Mutating a nanobody against a bacterial DUF4440 domain-containing protein

The target, a bacterial DUF4440 domain-containing protein: MTVQADLAAFFADYVEAFARRDPDRLSDLWEPVGLFPSPTGNFAMPRAAFRDHCVTLMEFYRQQGVVRPVGDLLSAEALFPDVAQARMAYRMLGEAGEIIATWEHVYILRRSDRWRISLTIADGEMAAWADKGVDL

The starting nanobody, numbered sequentially along its chain: QVKLEESGGGLVQAGRSLRLSCAASEHTKFVNNMGWFRQAPGKERESVAVISWRSGITSYADSVKGRFTISRDNAKKTLYLQMNSLKPEDTAVYYCAAEYPGGGQFSSWGQGTQVTVSS

The two are predicted to dock like this:
């Protein structure tokens, strides 16, 4: 199977876990420690802390009126046989199907027994909420 | 928006201890990770310790492991940093920070408290 097909299936699973509010599945799709590079420095998040982060994030999304996240895999590229880069576009939909917010994330994934996320670049999400006037 | 106020800084002799506190007024359920960061003169701000507010899971910079302990008190909405076996290289302004939920970025910052460790 191609890396494109593998990651399409991976991110379908990932987005569905968000949609059904399953933080255990979300965290299982990450490496035991995930990396979050940012302009203020890198932050390493153990899987259990990432689970907590997901719970908080899902509640925040619900407060903003999001009922259904939708993701589109924009690109997937093998950097090495068991290392890949992916770009996802997210649309966060409200109850009437309206787009509440959109952003892109970049991911680095590694494969051992299966693909897992090691790192995400999520700078676009904070900017998207700020552009919508969300006061955090 | 979370408002953060640090206290407990000061001048202390090497080998001694100090405890920093951070009052988190207007803390919301959308803040999970909180942390302590520090910045020495002429250096970049660096992460010292982070705690998950929900579960208490912690992480530490290698330079402080075994000497510093981060903790929190949910009832008081207060974050703590216990700093033991202080060294002159721990001299810095220490900042309390709260994570923005969506990005793994710390978006709310206190004004900082100075810690000076004399040899």
């Amino acid at each position: 199977m191609t890396v494109q097909a593998d990651l399409a299936a991976f991110f379908a699973d990932y987005v569905e876990a968000f949609a059904r509010r399953d933080p255990d599945r979300l965290s299982d799709l990450w490496e035991p420690v995930g990396l979050f590079p940012s302009p203020t420095g890198n932050f390493a998040m153990p899987r259990a802390a990432f689970r907590d982060h997901c719970v908080t994030l899902m509640e925040f999304y619900r407060q903003q009126g999001v009922v259904r996240p939708v993701g589109d895999l924009l690109s997937a590229e093998a950097l090495f046989p068991d290392v890949a880069q992916a770009r996802m576009a997210y649309r966060m939909l409200g109850e009437a199907g309206e787009i509440i917010a959109t952003w892109e994330h970049v991911y680095i994934l590694r494969r051992s027994d299966r693909w897992r996320i090691s790192l995400t670049i999520a700078d676009g999400e904070m900017a998207a909420w700020a552009d919508k006037g969300v006061d955090l | 928006q979370v408002k953060l106020e640090e206290s407990g800084g000061g001048l202390v002799q090497a080998g001694r201890s100090l405890r920093l506190s951070c009052a988190a007024s207007e803390h919301t359920k959308f803040v999970n990770n909180m942390g302590w960061f520090r910045q020495a003169p002429g250096k970049e701000r660096e992460s010292v310790a982070v705690i998950s507010w929900r579960s208490g899971i912690t992480s530490y910079a290698d330079s402080v492991k075994g000497r510093f302990t981060i903790s929190r008190d949910n009832a008081k909405k207060t974050l703590y940093l216990q700093m033991n076996s202080l060294k002159p290289e721990d001299t810095a302004v220490y900042y309390c920070a709260a994570e923005y939920p969506g990005g793994g970025q710390f978006s709310s910052w206190g004004q900082g408290t100075q810690v000076t460790v004399s040899s």

All structures and effects described here came from computation, not from experiment.

1. S55A, I57Q and Y100F were scored together against the starting nanobody, the first baseline. Predicted verdict: loss. In the binder's CDR2, Ala55 could hydrogen-bond to target Asp52 only through backbone, and Ser52 lost its own bond to that aspartate. Gln57 still lay against target Ala48, while Phe100 kept the tyrosine's packing and added target Phe60. Poorer bonding to the aspartate may explain the loss, but no mutation was tested alone.

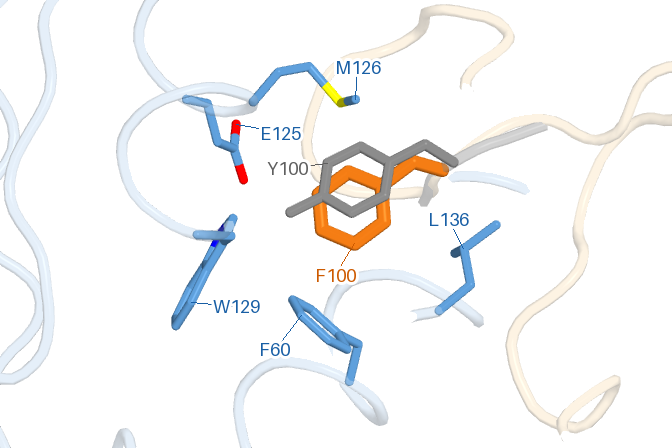
Y100F, with the old side chain in gray, the new one in orange, and target Phe60, Glu125, Met126, Trp129 and Leu136 in blue. These views use one predicted model apiece and draw its polar contacts as dashes; the text follows the consensus of the predictions, so the two can differ.

2. It seemed from the prediction that the V31N variant bound far less strongly than the baseline. Val31, in CDR1, had only grazed target Thr56, yet with asparagine there the nanobody could not be placed reliably. So small a contact does not explain the result; perhaps the valine helped shape its own loop.

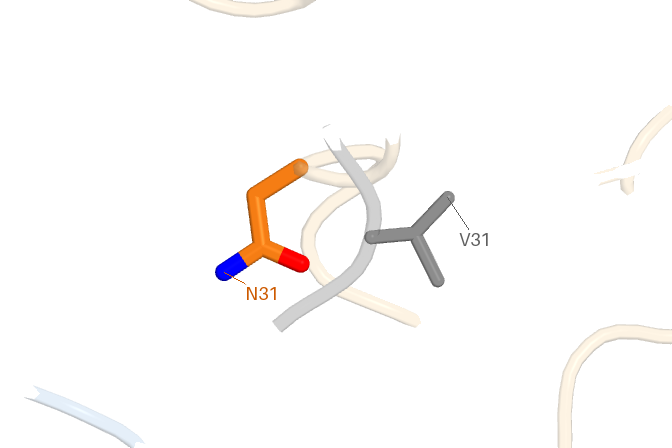
V31N, with the variant laid onto the earlier design's pose and no target residue near enough to draw.

3. S55V against the target: strongly unfavorable, as modelled. Binder Ser55 had hydrogen-bonded to target Asp52, and the valine variant had no dependable binding mode. Since the design containing Ala55 had kept its pose, the missing hydroxyl was probably only part of the trouble. A branched, nonpolar side chain may fit poorly beside the carboxylate.

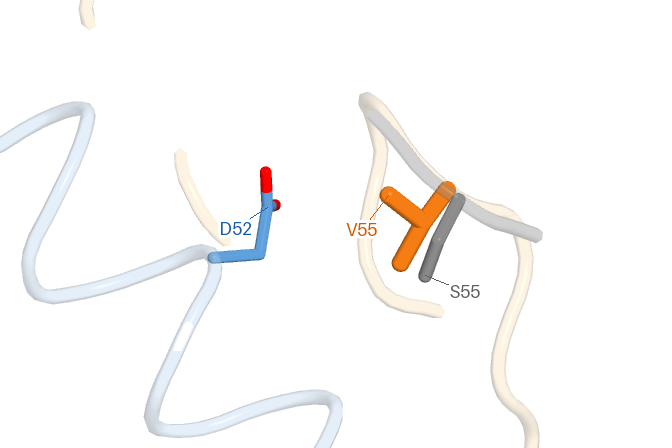
S55V beside target Asp52.

4. S52A, I57N and P101A were scored together. Predicted verdict: large loss. In the baseline, binder Ser52 bonded to target Asp52, Ile57 rested on target Ala48, and Pro101 lay against target Phe60. The variant gave no trustworthy complex. Removing a hydroxyl, making a nonpolar contact polar and loosening CDR3 could each have contributed.

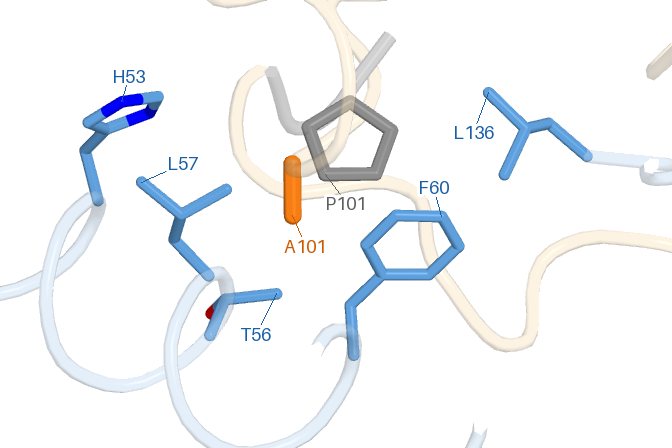
P101A among target His53, Thr56, Leu57, Phe60 and Leu136.

5. The variant with G104A and S108K seemed, by prediction, to bind more strongly than the baseline. Both CDR3 positions had hardly reached the target before. Now Ala104 set its methyl against target Phe36, while Lys108 formed a salt bridge with target Asp135, packed against target Leu136 and hydrogen-bonded to its backbone. Either filling a small nonpolar gap or pairing opposite charges could have helped. Both mutations entered the baseline.

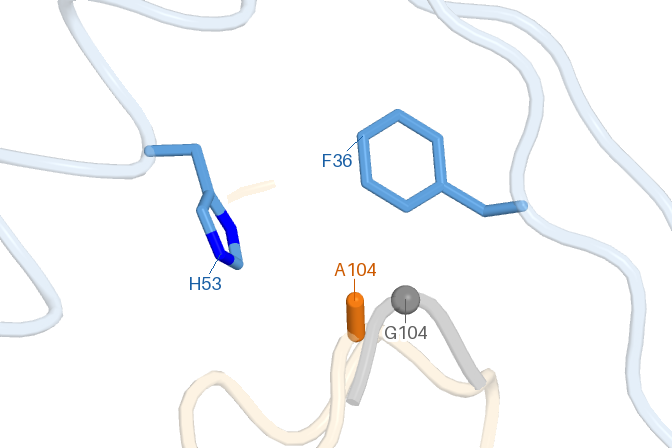
G104A with target Phe36 and His53.

6. S59R against the target: unfavorable in the prediction. Binder Arg59 leaned on target Pro46 just as serine had, and found no partner for its charge. Binder Asn32 and Ser55 even gained hydrogen bonds involving backbone, so the contacts do not account for the loss. Serine stayed.

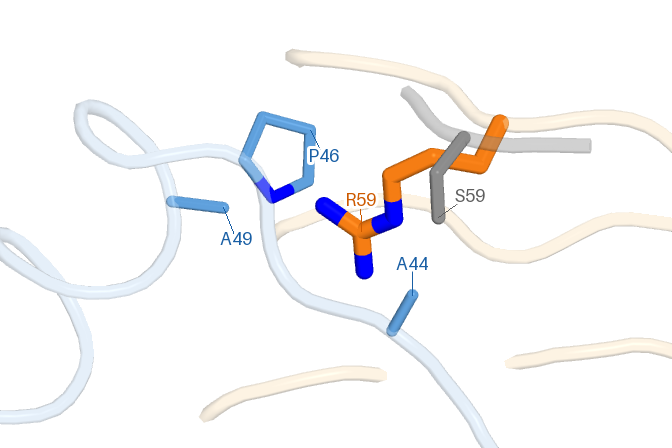
S59R near target Ala44, Pro46 and Ala49.

7. F30W, N32S and E99L were scored together. Predicted verdict: gain. Binder Trp30 covered target Glu59, Phe60 and Gln63 as phenylalanine had, though it missed Leu136. Ser32 preserved the asparagine's hydrogen bond to target His53 and its packing. Leu99 gave up the glutamate's bond to that histidine and packed against target Met45 and His53 as well as Phe43. Leucine plausibly suited this largely nonpolar patch, but its share of the gain is unknown. All three were carried forward, although binder Arg54 lost its bond to target Thr56.

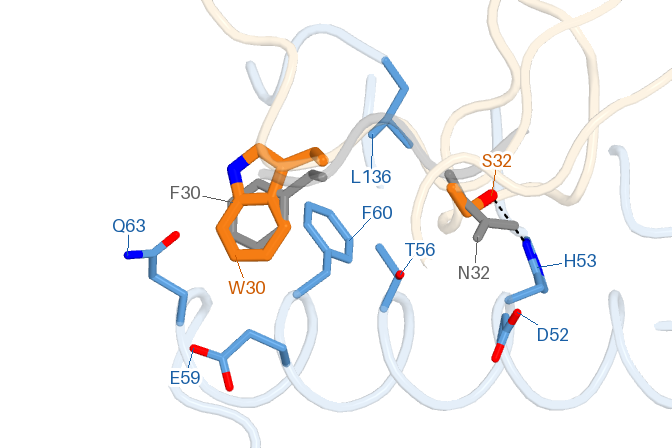
F30W and N32S with target Asp52, His53, Thr56, Glu59, Phe60, Gln63 and Leu136.

8. It seemed that the S55N variant bound about as strongly as the baseline in the model. Binder Asn55 kept the hydrogen bond to target Asp52 and also packed against it, while Leu99 slipped off target His53. Another small hydrogen-bonding side chain could apparently stand in for serine here. The baseline was unchanged.

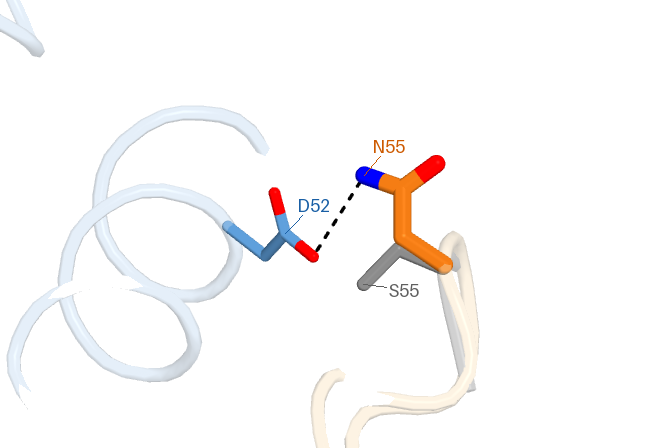
S55N beside target Asp52.

9. S32H with F106I against the target: computed to be strongly unfavorable. Binder His32 made no lasting contact where serine had engaged target His53 and Thr56. Binder Phe106 had packed against target Phe43 and made a backbone hydrogen bond to target Thr40, whereas Ile106 merely rested on the threonine. The histidine may have been too bulky, the phenyl ring may have been missed, or both.

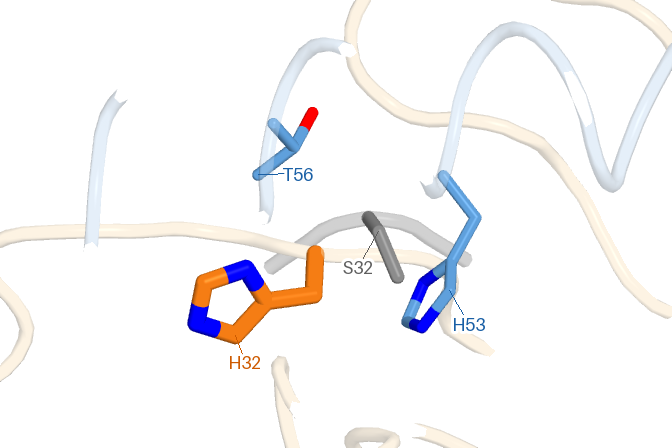
S32H with target His53 and Thr56.

10. N33Y and F106M were scored together. Predicted verdict: loss. Binder Asn33 had only skimmed the surface, but Tyr33 reached target Phe43, Met45 and Ala49 and bonded to the backbone of target Ala44. Met106 stayed against target Phe43 but lost the backbone bond to target Thr40. Added contacts did not ensure a better design, possibly because replacing Phe106 cost more than they returned.

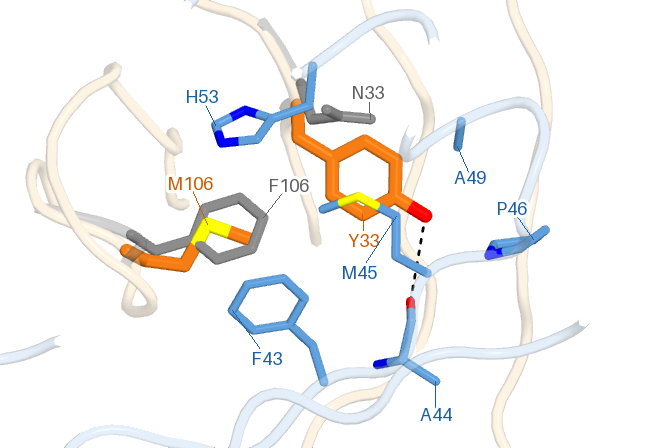
N33Y and F106M with target Phe43, Ala44, Met45, Pro46, Ala49 and His53.

11. The G103A variant was predicted to bind about as strongly as the baseline. Binder Ala103 packed against target Met126 and Leu136, where glycine had made little contact. However, its neighbors Pro101 and Ala104 lost their packing on target Phe60 and Phe36, respectively. The loop appeared to trade one set of contacts for another, and glycine was retained.

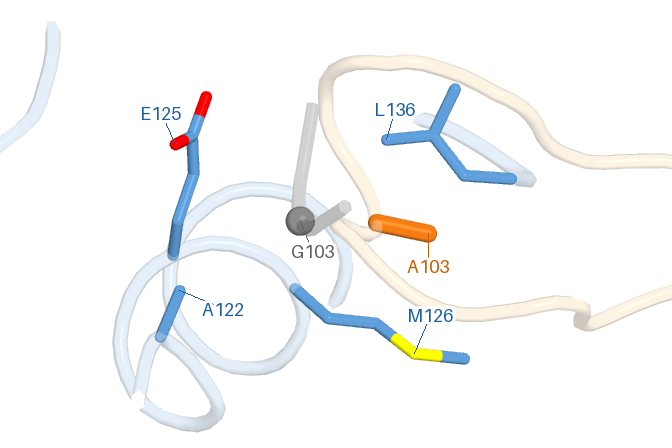
G103A among target Ala122, Glu125, Met126 and Leu136.

12. F106V against the target: strongly unfavorable by prediction. Binder Val106 only brushed target Ser38 and Thr40, losing both the packing on target Phe43 and the backbone bond to Thr40. Binder Val50 picked up contact with that phenylalanine without rescuing the design. This mutation isolated position 106 and suggested that a short, branched side chain cannot span the gap the aromatic ring filled.

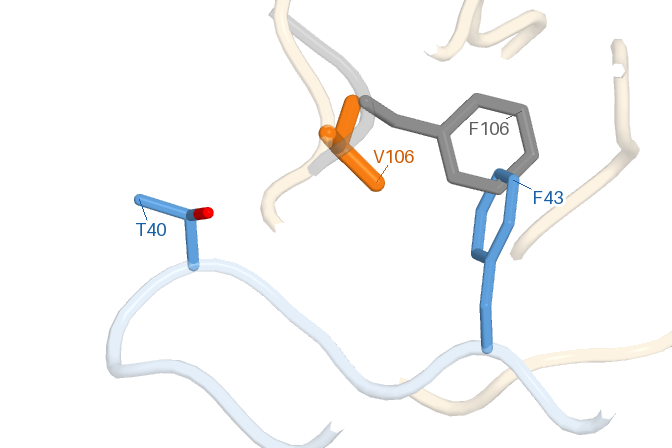
F106V with target Thr40 and Phe43.

13. S52L, P101L and Q105D were scored together. Predicted verdict: large loss. No reliable arrangement of the complex emerged. Binder Ser52 had bonded to target Asp52, Pro101 had fitted against target Leu57 and Phe60, and Gln105 against target Ser38 and Met126. A lost hydrogen-bond donor, a less rigid loop or a new charge at the interface could each have been responsible.

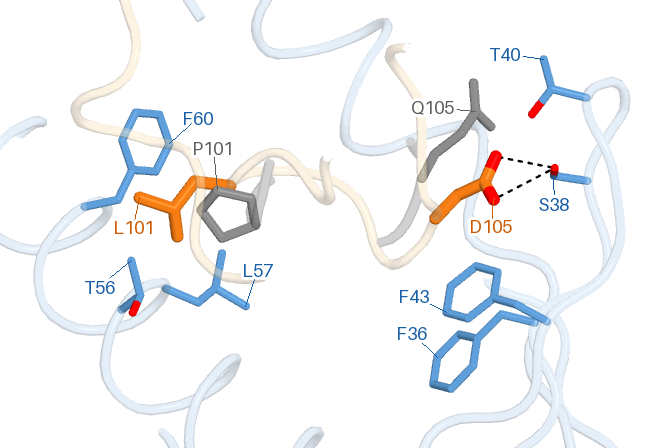
P101L and Q105D with target Phe36, Ser38, Thr40, Phe43, Thr56, Leu57 and Phe60.

14. It seemed from the model that the S107R variant bound about as strongly as the baseline. Binder Ser107 had scarcely met target Met126 and Leu136. The longer arginine lay against the methionine but formed no salt bridge, and that extra packing apparently counted for little. It was not carried forward.

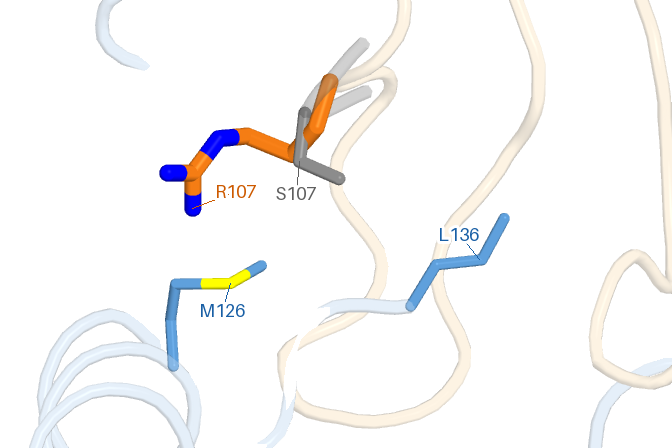
S107R near target Met126 and Leu136.

15. Y100V against the target: favorable, as computed. In this baseline, binder Tyr100 packed only against target Leu136, and Val100 hardly touched the target at all. Elsewhere, binder His27 gained packing and a hydrogen bond with target Asp135, and Gln1 exchanged packing on that aspartate for a backbone bond, although Leu99 left target Phe43. The benefit was probably indirect, with the smaller residue letting nearby parts of the binder settle. This design became the baseline.

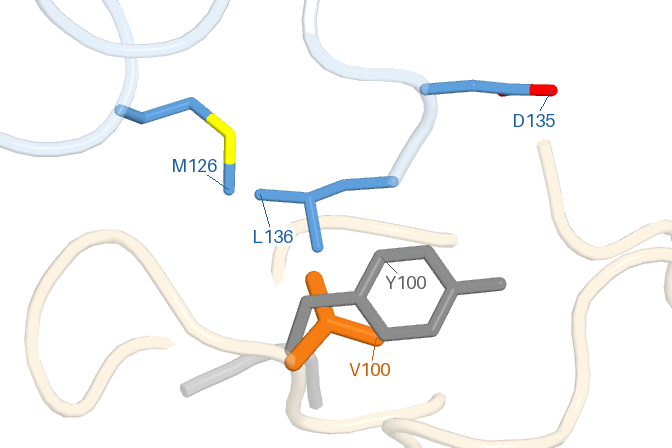
Y100V with target Met126, Asp135 and Leu136.

16. N33T was scored. Predicted verdict: neutral. Binder Asn33 had been in glancing contact with target Ala49 and His53, and Thr33 was similarly marginal against target Met45. Elsewhere, binder Ser47 met target Phe43, and CDR3 exchanged a backbone bond to target His53 for one to Met126. Neither small polar residue seemed to contribute much, and asparagine stayed.

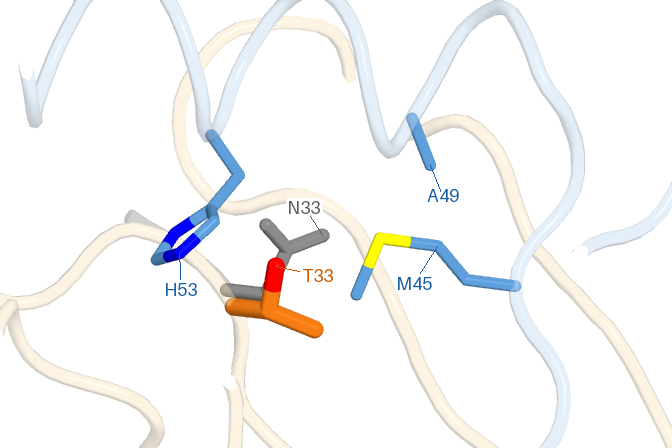
N33T near target Met45, Ala49 and His53.

17. The variant with I57P and F106H was expected from the model to bind less strongly than the baseline. Binder Pro57 kept the isoleucine's contact with target Ala48. His106 left target Phe43 and Thr40, instead bonding to target Asp123 and packing against Met126, while binder His27 lost its hold on target Asp135. The polar ring may have preferred less useful partners, though the proline could also have strained CDR2.

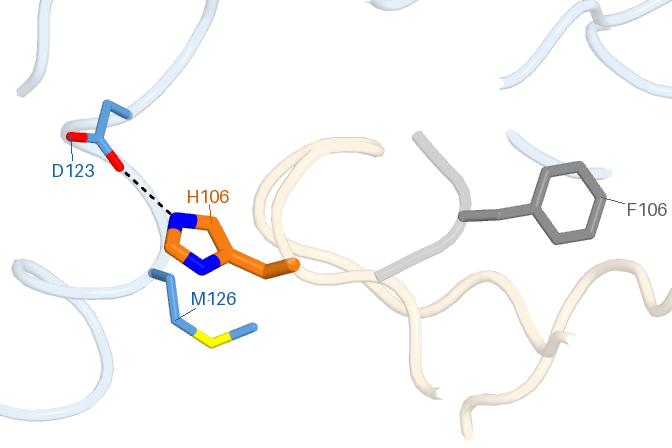
F106H with target Asp123 and Met126, the old binder laid onto the new pose.

18. R54W with F106L against the target: predicted to be unfavorable. Binder Arg54 had rested on target Val55, whereas Trp54 only skirted target Asp52 and Thr56. Leu106, like methionine earlier, retained target Phe43 but lost the backbone bond to target Thr40. Either mutation could have caused the loss, and neither was kept.

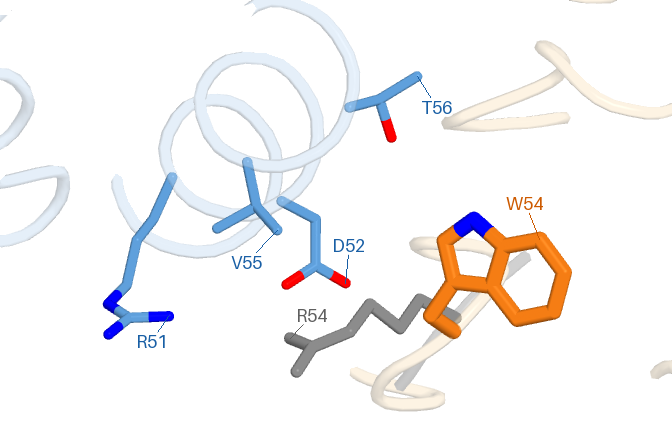
R54W with target Arg51, Asp52, Val55 and Thr56.

The best overall was design 15, which carried F30W, N32S, E99L, Y100V, G104A and S108K. It was predicted to be far better than the starting nanobody, and its interface was modelled with confidence.

Its sequence: QVKLEESGGGLVQAGRSLRLSCAASEHTKWVSNMGWFRQAPGKERESVAVISWRSGITSYADSVKGRFTISRDNAKKTLYLQMNSLKPEDTAVYYCAALVPGGAQFSKWGQGTQVTVSS

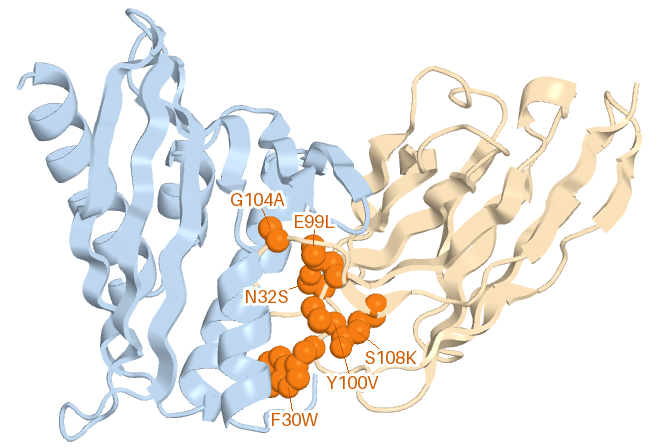
The whole final complex, with the target in pale blue, the binder in pale orange and the side chains that differ from the start as orange spheres.

Against this target, the predictions favor a CDR3 that fits closely against nonpolar and aromatic residues. The clearest preference was for phenylalanine at binder position 106, against target Phe43 and with a backbone bond to target Thr40; every design that replaced it fared worse. The best design also set Pro101 against target Leu57 and Phe60, a small Ala104 against target Phe36 and Phe50, Leu99 against target His53, and the large Trp30 of CDR1 across target Glu59, Phe60 and Gln63. These residues were only tested in combinations, so their individual worth is uncertain.

Around that packing, the predictions favor small hydrogen-bonding side chains: serine at binder position 52 and serine or asparagine at 55 for target Asp52, and serine at 32 for target His53. At the target's terminal Asp135 and Leu136, they favor contacts from binder Gln1, His27 and Lys108, with valine in place of tyrosine at position 100.

They argue against valine at binder position 55 or 106, asparagine at 31 and arginine at 59. They also give little support to enlarging a side chain just to add contact, which brought no predicted gain at binder positions 103 and 107.